Side-chain choices in a minibinder for an archaeal Roadblock/LC7 protein

The starting design is a 79-residue minibinder that lays a helix and a strand against its target, a Roadblock/LC7 domain-containing protein from Archaea. Nothing here has been assayed: all structures and effects on binding are computed predictions.

Target sequence: MKEKVLENLAPNKELNTNLDDLKEKGKFEGIIVASRSGEVIYKNIENINDIKKFASMCASVLESALGLGKTMGNQMPKKIIAELEEKTILIIEISEKKFIIFILNSQTKTNLVLNQLDEYLEKLF

Starting design: NEVTYDLLGIIRALFGPDRIDVKRSTDTEIVAEAIVLLPSGTEVPLDILIEIEENSVTIRARDVDTGKVLRVRVEFEKN

Backbone model:
């Protein structure tokens, strides 16, 4: 259902508007949508020096997590949470071909965002 | 084992280390050390602790020289 709806709603302008609204409502520093190969499809964050390299690294992390899930009893990675000194990065698969990256300031309480994350994702799908 | 191999893939994706040396590996915990070689030639030593739970994995990588920690958690759901 969610994968079909996202793919079928792919007028880029409507999805991009929804992502911009989500950035504001969720108080994210930014949102990146990328292909599983690391190609950037959409972004609403400006201050990433090498966004292609960053998206490619996130895609590689996701691919490794997918492999791990299969080895750990055929589980699917629901959320990948990377906490850095200044930022938190959330990586979430949205289809077989695409994933979404949320970037949070480290001052944001990550657990509160995670509790609301399913509701945010439902608004996009 | 297979779980260890997949977890090292995440470490490789995050840091691109020149070397990874697994020190201990149990069903619930992996302890490793790694070296990241920067373009400057500087080596960055990392201490790595991986905690394995039924539906999640947590990787902690500590820069030995600075004490700074990257923490990565992967949450799963069963199909």
């Amino acid at each position: 259902m969610k994968e079909k709806v996202l793919e079928n709603l792919a007028p880029n302008k409507e999805l991009n508007t929804n992502l911009d609204d989500l950035k504001e409502k969720g108080k994210f520093e930014g949102i990146i949508v990328a292909s599983r190969s690391g190609e950037v499809i959409y972004k609403n964050i400006e201050n990433i020096n090498d966004i292609k390299k960053f998206a490619s690294m996130c895609a590689s992390v996701l691919e490794s997590a997918l492999g791990l899930g299969k080895t750990m009893g055929n589980q699917m990675p629901k959320k990948i949470i990377a906490e850095l000194e200044e930022k938190t990065i959330l990586i979430i698969e949205i289809s077989e071909k695409k994933f979404i990256i949320f970037i949070l300031n480290s001052q944001t309480k990550t657990n509160l965002v995670l509790n609301q994350l399913d509701e945010y994702l439902e608004k996009l799908f | 084992n297979e779980v260890t191999y997949d977890l090292l893939g995440i470490i490789r994706a995050l840091f691109g280390p020149d070397r990874i040396d697994v020190k201990r590996s149990t069903d619930t915990e992996i302890v490793a050390e790694a070296i990241v070689l920067l373009p400057s030639g500087t080596e960055v030593p990392l201490d790595i602790l991986i905690e394995i739970e039924e539906n999640s994995v947590t990787i902690r990588a500590r820069d030995v020289d600075t004490g700074k920690v990257l923490r990565v958690r992967v949450e799963f759901e069963k199909n």

The binder's first helix rests along the target helix that carries Ser60 through Thr71. Its fifth strand, from Arg71 to Glu77, forms backbone hydrogen bonds with the target strand between Met76 and Glu83. Each variant mutates the baseline, meaning the best binder so far, and is compared with it.

The first mutation, Val74Glu, replaces a strand residue that lies against target Ile80. With it in place, the target is predicted to be engaged far worse than by the baseline. The glutamate meets target Ala65 instead. Burying a charge among nonpolar side chains is probably costly, and valine stays.

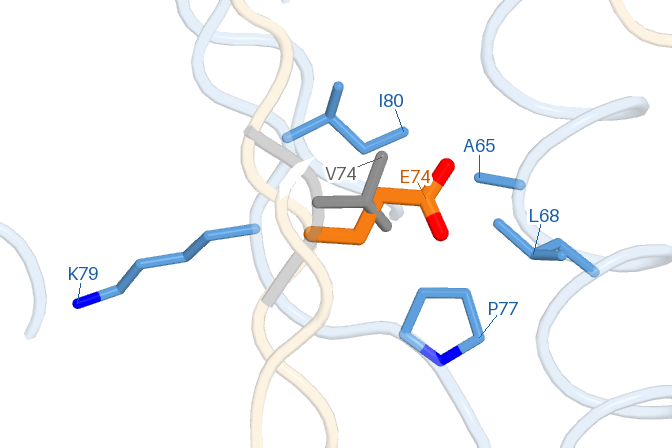
Val74Glu is shown with the old side chain gray, the new one orange, and target residues, including Ala65 and Ile80, blue. Dashes in these pictures mark polar contacts in a single prediction; a bond that most other predictions lack is treated as absent in the text.

Lys78Pro alters a binder loop residue that leans on target Gln75. For this variant, predicted affinity stays level. Proline only grazes Gln75, while binder Glu77 gains contact with target Lys78. The binder's lysine appears dispensable, but a tie leaves the baseline unchanged.

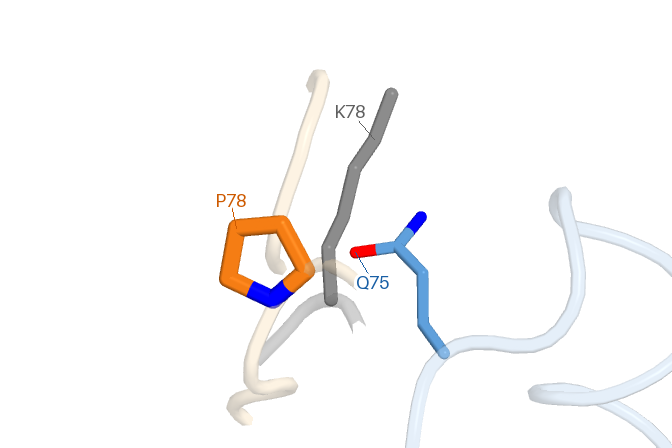
Lys78Pro is shown beside target Gln75.

Ile10Asp and Glu75Phe come together. The isoleucine touches target Ser64; the glutamate touches target Ile81 and pairs with the backbone of target Lys78 and Lys79. The model expects binding to fall. Phe75 keeps the pairing and lies against Lys79 and Ile81, but Asp10 finds no lasting partner. The binder shifts, its Leu8 and Ile11 making new contacts as its Asp6 and Leu7 leave target Leu68. A charge on the helix's contact face may be responsible, though neither mutation is tested alone. Both are dropped.

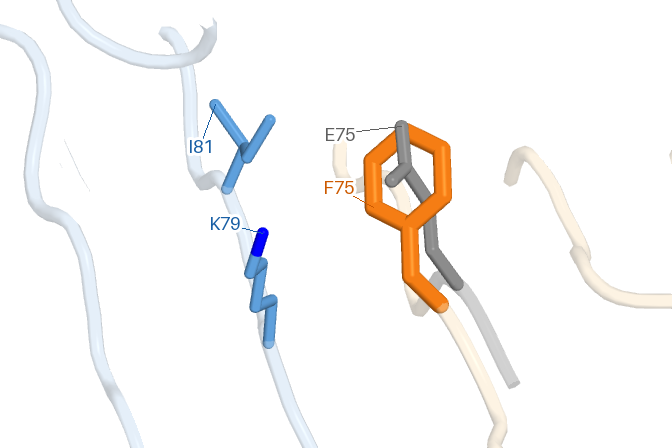
Glu75Phe is shown with target Lys79 and Ile81.

Glu75Asp shortens that same glutamate beside target Ile81. Engineered into the baseline, it is predicted to preserve binding. The Ile81 contact disappears while the backbone bonds persist, suggesting that the main chain matters more here. Glutamate is retained.

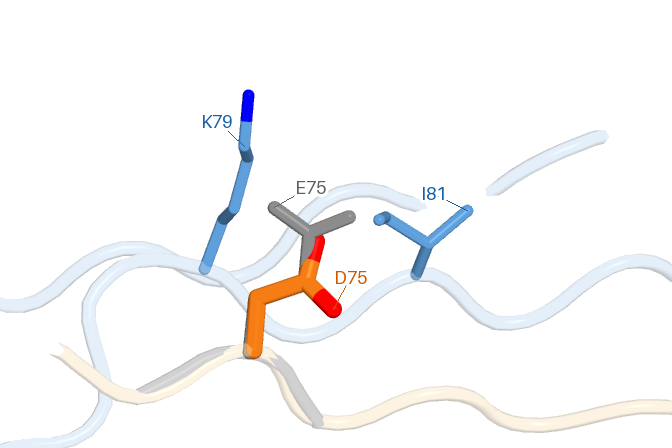
Glu75Asp is shown with target Lys79 and Ile81.

Glu2Lys reverses a charge at the start of the binder helix, where glutamate just brushes target Thr71. It likely leaves complex formation unaffected. Lysine makes fuller contact with Thr71, apparently too peripheral to matter, and is not kept.

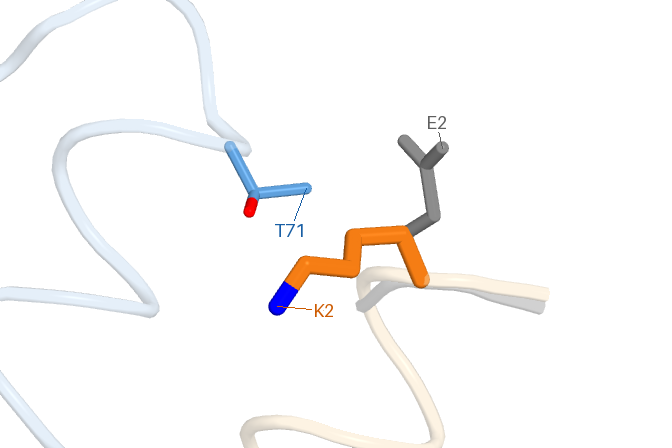
Glu2Lys is shown next to target Thr71.

Ala13Tyr enlarges a helix residue that sits against target Ser60 and Val61. With tyrosine in place, the modelled target is engaged about as well as by the baseline. The ring touches Ser60 but not Val61, and binder Asp6 and Leu70 add contacts elsewhere. The site seems to have room for bulk without rewarding it, so alanine remains.

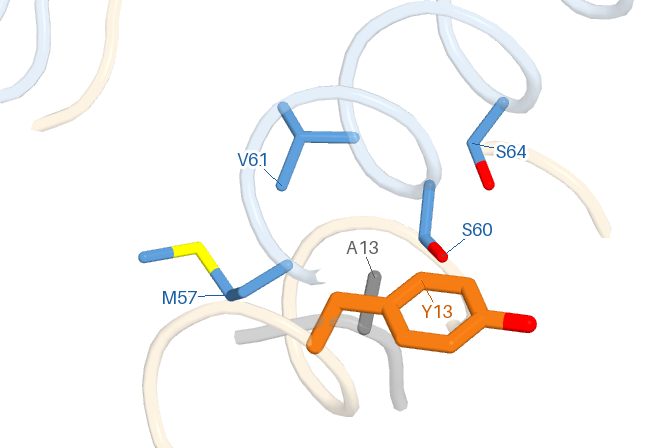
Ala13Tyr is shown among target Met57, Ser60, Val61 and Ser64.

Ala13Thr changes the same alanine, together with Asn79Arg at the binder's end, where asparagine skims target Asn74 and Met76. Computed affinity stays level with the baseline. Threonine keeps both of alanine's contacts, and arginine scarcely reaches Asn74. Neither seems to offer anything new, and neither is carried forward.

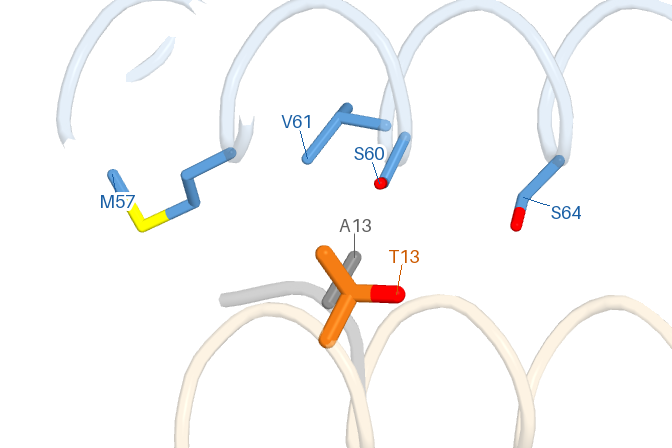
Ala13Thr is shown facing target Met57, Ser60, Val61 and Ser64.

Phe76Leu trims a strand residue surrounded by target Leu68, Gly69, Gln75, Met76 and Pro77. For this mutation, the model expects binding to rise. Leucine keeps Gly69, Gln75 and Pro77, gives up the others and reaches target Met72. Binder Ile10 also gains target Ala65, and binder Asp6 gains target Gly67. The smaller, more flexible side chain may fit this recess better and let the binder helix settle. The variant becomes the baseline.

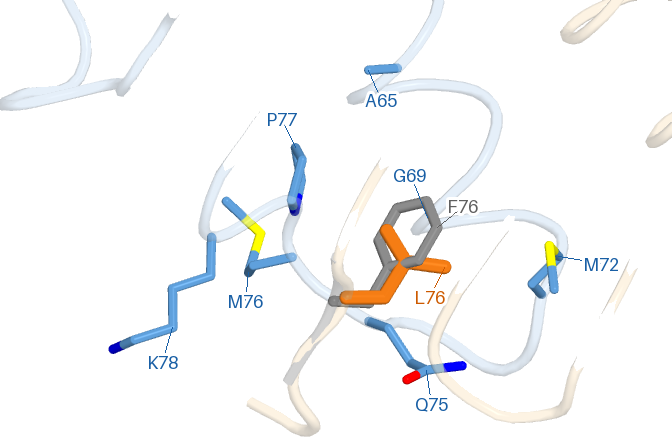
Phe76Leu is shown amid target residues including Gly69, Met72, Gln75 and Pro77.

Glu77Asp shortens a strand residue that bonds to the backbone of target Met76 and rests against target Lys78. Built into the baseline, it is expected to preserve binding. Aspartate loses the Lys78 contact but keeps the backbone bond, probably the more important interaction. The baseline stands.

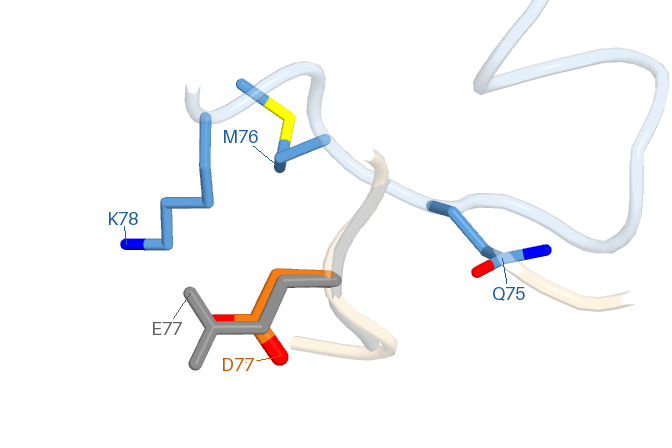
Glu77Asp is shown with target Gln75, Met76 and Lys78.

Asp6Tyr replaces a helix residue that touches target Gly67 and Leu68 and hydrogen-bonds to target Thr71 and the Leu68 backbone. The mutation likely favors complex formation. Tyrosine gives up those bonds and spreads across target Ser64, Gly67, Leu68 and Thr71. Glycine leaves a shallow spot on a helix, and covering it with a ring may be worth more than polar bonds that compete with water. Tyr6 joins Leu76 in the baseline.

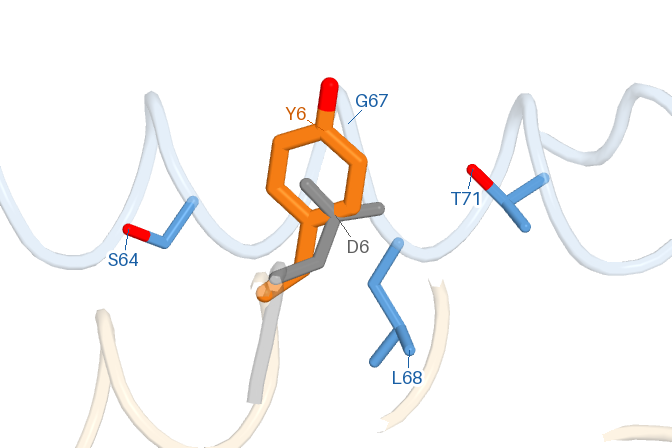
Asp6Tyr is shown against target Ser64, Gly67, Leu68 and Thr71.

Asn79Tyr changes the binder's terminal residue, which now contacts target Met76. With it in place, predicted engagement matches the baseline. Tyrosine only brushes target Asn74, and binder Val3 loses target Met72. A chain end may be too mobile to seat a ring, and asparagine stays.

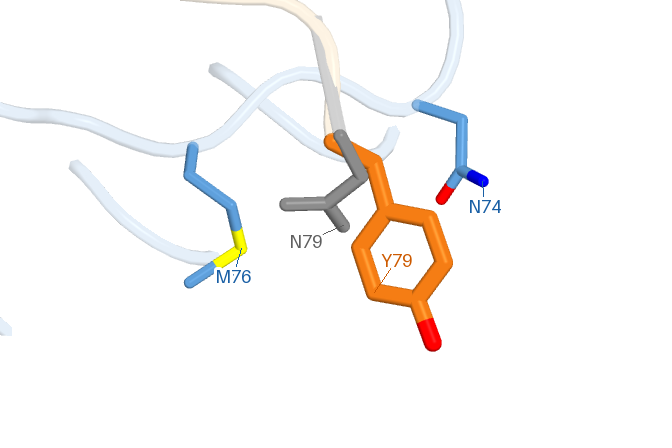
Asn79Tyr is shown near target Asn74 and Met76.

Glu75Gln removes the charge from the strand residue beside target Ile81. For this variant, predicted affinity stays level. Glutamine keeps that contact and the backbone pairing, so the charge appears unnecessary. The baseline is unchanged.

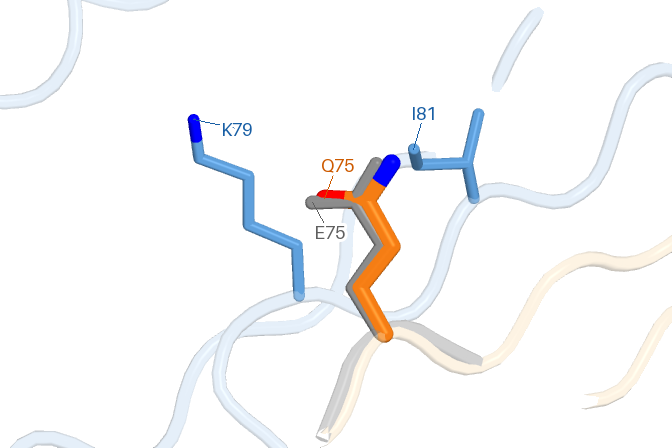
Glu75Gln is shown with target Lys79 and Ile81.

Leu7Ser and Lys68Ser replace a helix leucine touching target Leu68 and a strand lysine salt-bridged to target Glu85. The model expects binding to hold. Ser7 hardly reaches Leu68, while Ser68 hydrogen-bonds to Glu85. Binder Ile10 trades target Ser64 and Ala65 for Val61, and binder Glu2 bonds to target Thr71. Such adjustments may offset the losses. The pair is not adopted.

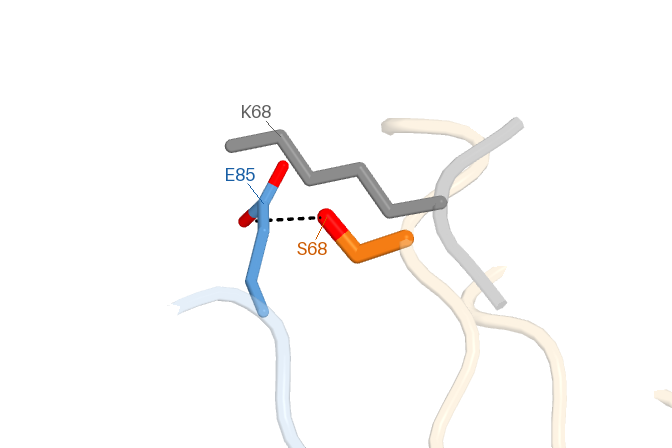
Lys68Ser is shown opposite target Glu85.

Lys68His changes the same salt-bridging lysine, this time with Glu77Asp beside target Met76 and Lys78. Together they are predicted to preserve binding. Histidine touches target Glu85 without a salt bridge, and aspartate here keeps both of its neighbors. The bridge again seems dispensable, and the baseline stands.

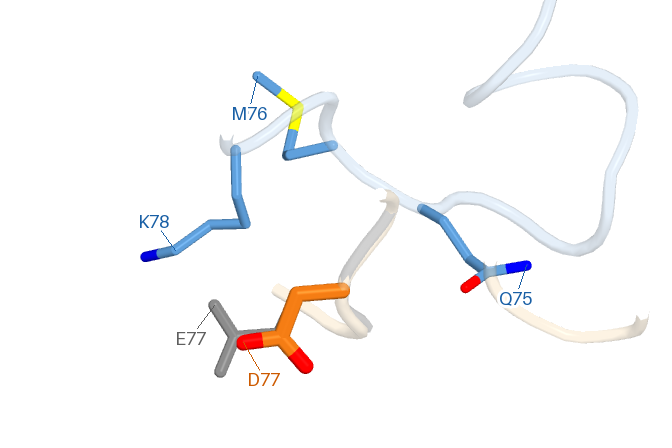
Glu77Asp is shown alongside target Gln75, Met76 and Lys78.

Gly16Lys and Leu70Glu alter a loop glycine with no stable target contact and a strand leucine lying against target Leu84. The pair likely favors complex formation. Lys16 grazes target Met57. Glu70 still touches Leu84 and adds a hydrogen bond to the backbone of target Glu85, although it also approaches that residue's negative charge. The bond may help, but these mixed contacts do not clearly explain the gain, and neither mutation can be credited alone. Both enter the baseline.

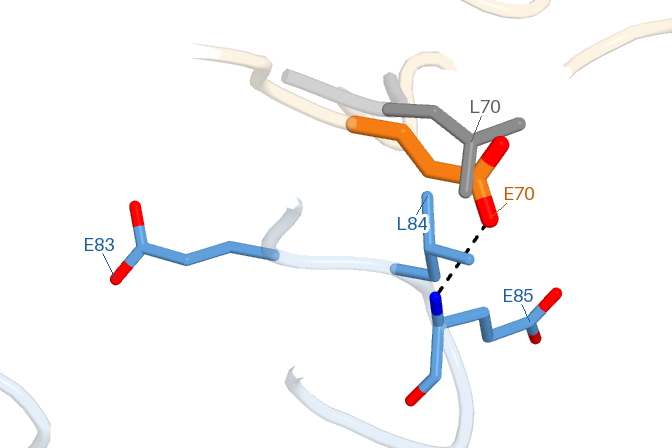
Leu70Glu is shown with target Glu83, Leu84 and Glu85.

Glu2Val replaces a helix glutamate that now rests on target Thr71. With valine in place, the target is predicted to be engaged as well as before. Valine keeps the contact, which seems indifferent to charge, given the earlier lysine. Glutamate remains.

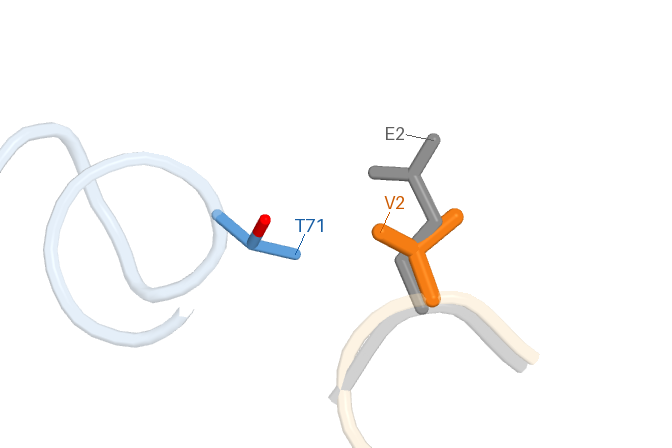
Glu2Val is shown next to target Thr71.

Ile10Val shortens the helix residue touching target Ser64 and Ala65. Modelled affinity stays level with the baseline. Valine retains only Ser64, suggesting that a slightly smaller nonpolar group suffices. Isoleucine is kept.

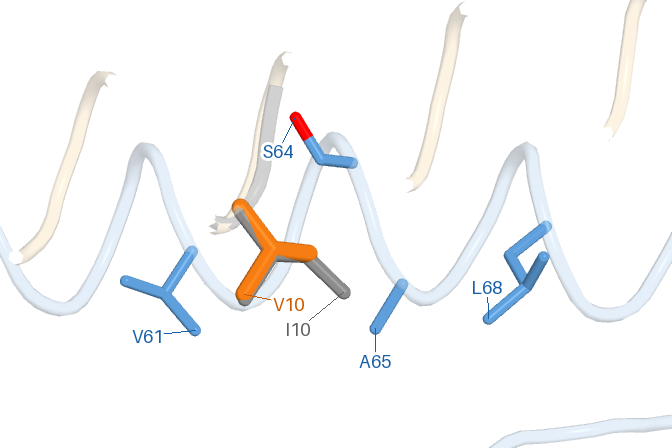
Ile10Val is shown among target Val61, Ser64, Ala65 and Leu68.

Glu70His replaces the strand glutamate that touches target Leu84 and bonds to the backbone of target Glu85. The model expects binding to hold. Histidine lies against Glu85 without that bond, and binder Phe15 picks up Leu84. The bond therefore seems inessential, or is offset by the new contacts and relief of charge repulsion. Glu70 stays.

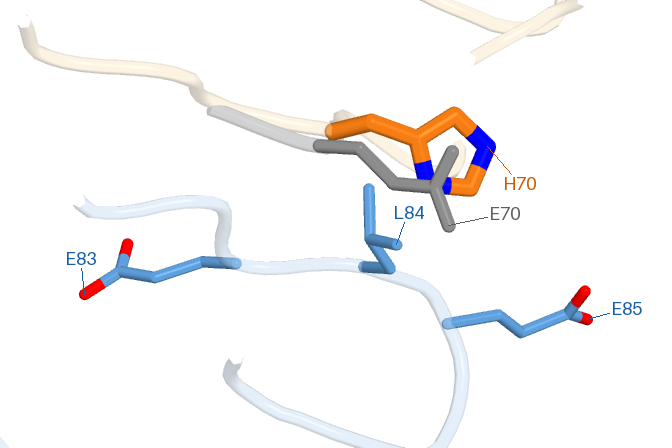
Glu70His is shown with target Glu83, Leu84 and Glu85.

Arg73Leu and Lys78Gln change a strand residue that touches and pairs with target Ile81, and a loop residue resting on target Gln75. Engineered into the baseline, they are expected to preserve binding. Leucine keeps both interactions with Ile81, and glutamine bonds to the backbone of target Gly73. Binder Glu75 loses its packing against target Lys79 and Ile81, but the intact strand pairing probably sustains the interface. Neither mutation is retained.

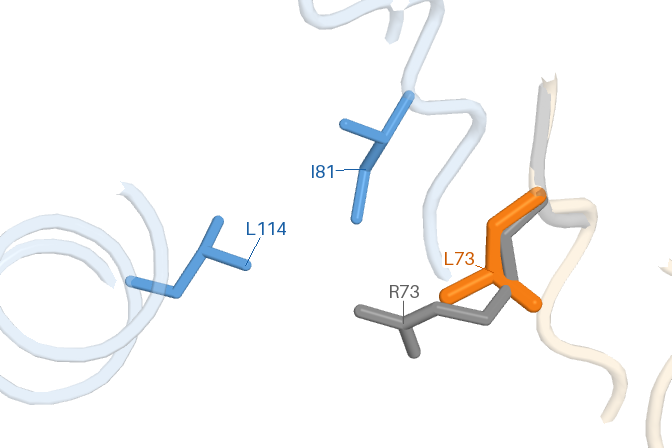
Arg73Leu is shown with target Ile81 and Leu114.

The best design of the series carries Asp6Tyr, Gly16Lys, Leu70Glu and Phe76Leu. It is predicted to bind far better than the starting design, and its interface is modelled with confidence.

Final design: NEVTYYLLGIIRALFKPDRIDVKRSTDTEIVAEAIVLLPSGTEVPLDILIEIEENSVTIRARDVDTGKVERVRVELEKN

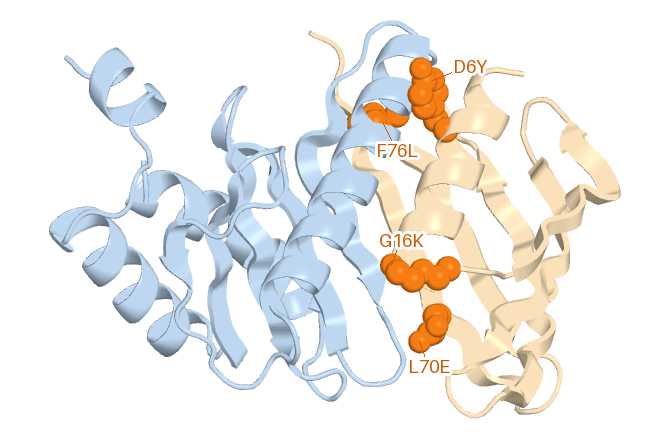
The final complex is shown with the target pale blue, the binder pale orange, and side chains that differ from the start as orange spheres.

Against this target, the predictions favor a binder that pairs a strand with target Met76 through Glu83 and covers the neighboring helix with largely nonpolar side chains. On the binder strand, they prefer valine to glutamate at position 74, beside target Ile80, and leucine to phenylalanine at 76, beside target Gly69 and Met72. On the binder helix, they favor tyrosine at 6, across target Gly67 and Leu68, and accept isoleucine or valine at 10. Binder Lys16 and Glu70 are favored as a pair, though histidine serves about equally at 70.

Binder positions 73, 75 and 77 appear to work mainly through their backbones, while 2, 13, 68, 78 and 79 tolerate the replacements tried. What the predictions disfavor is an acidic side chain in the nonpolar center of the interface, clearly at binder position 74 and possibly at 10.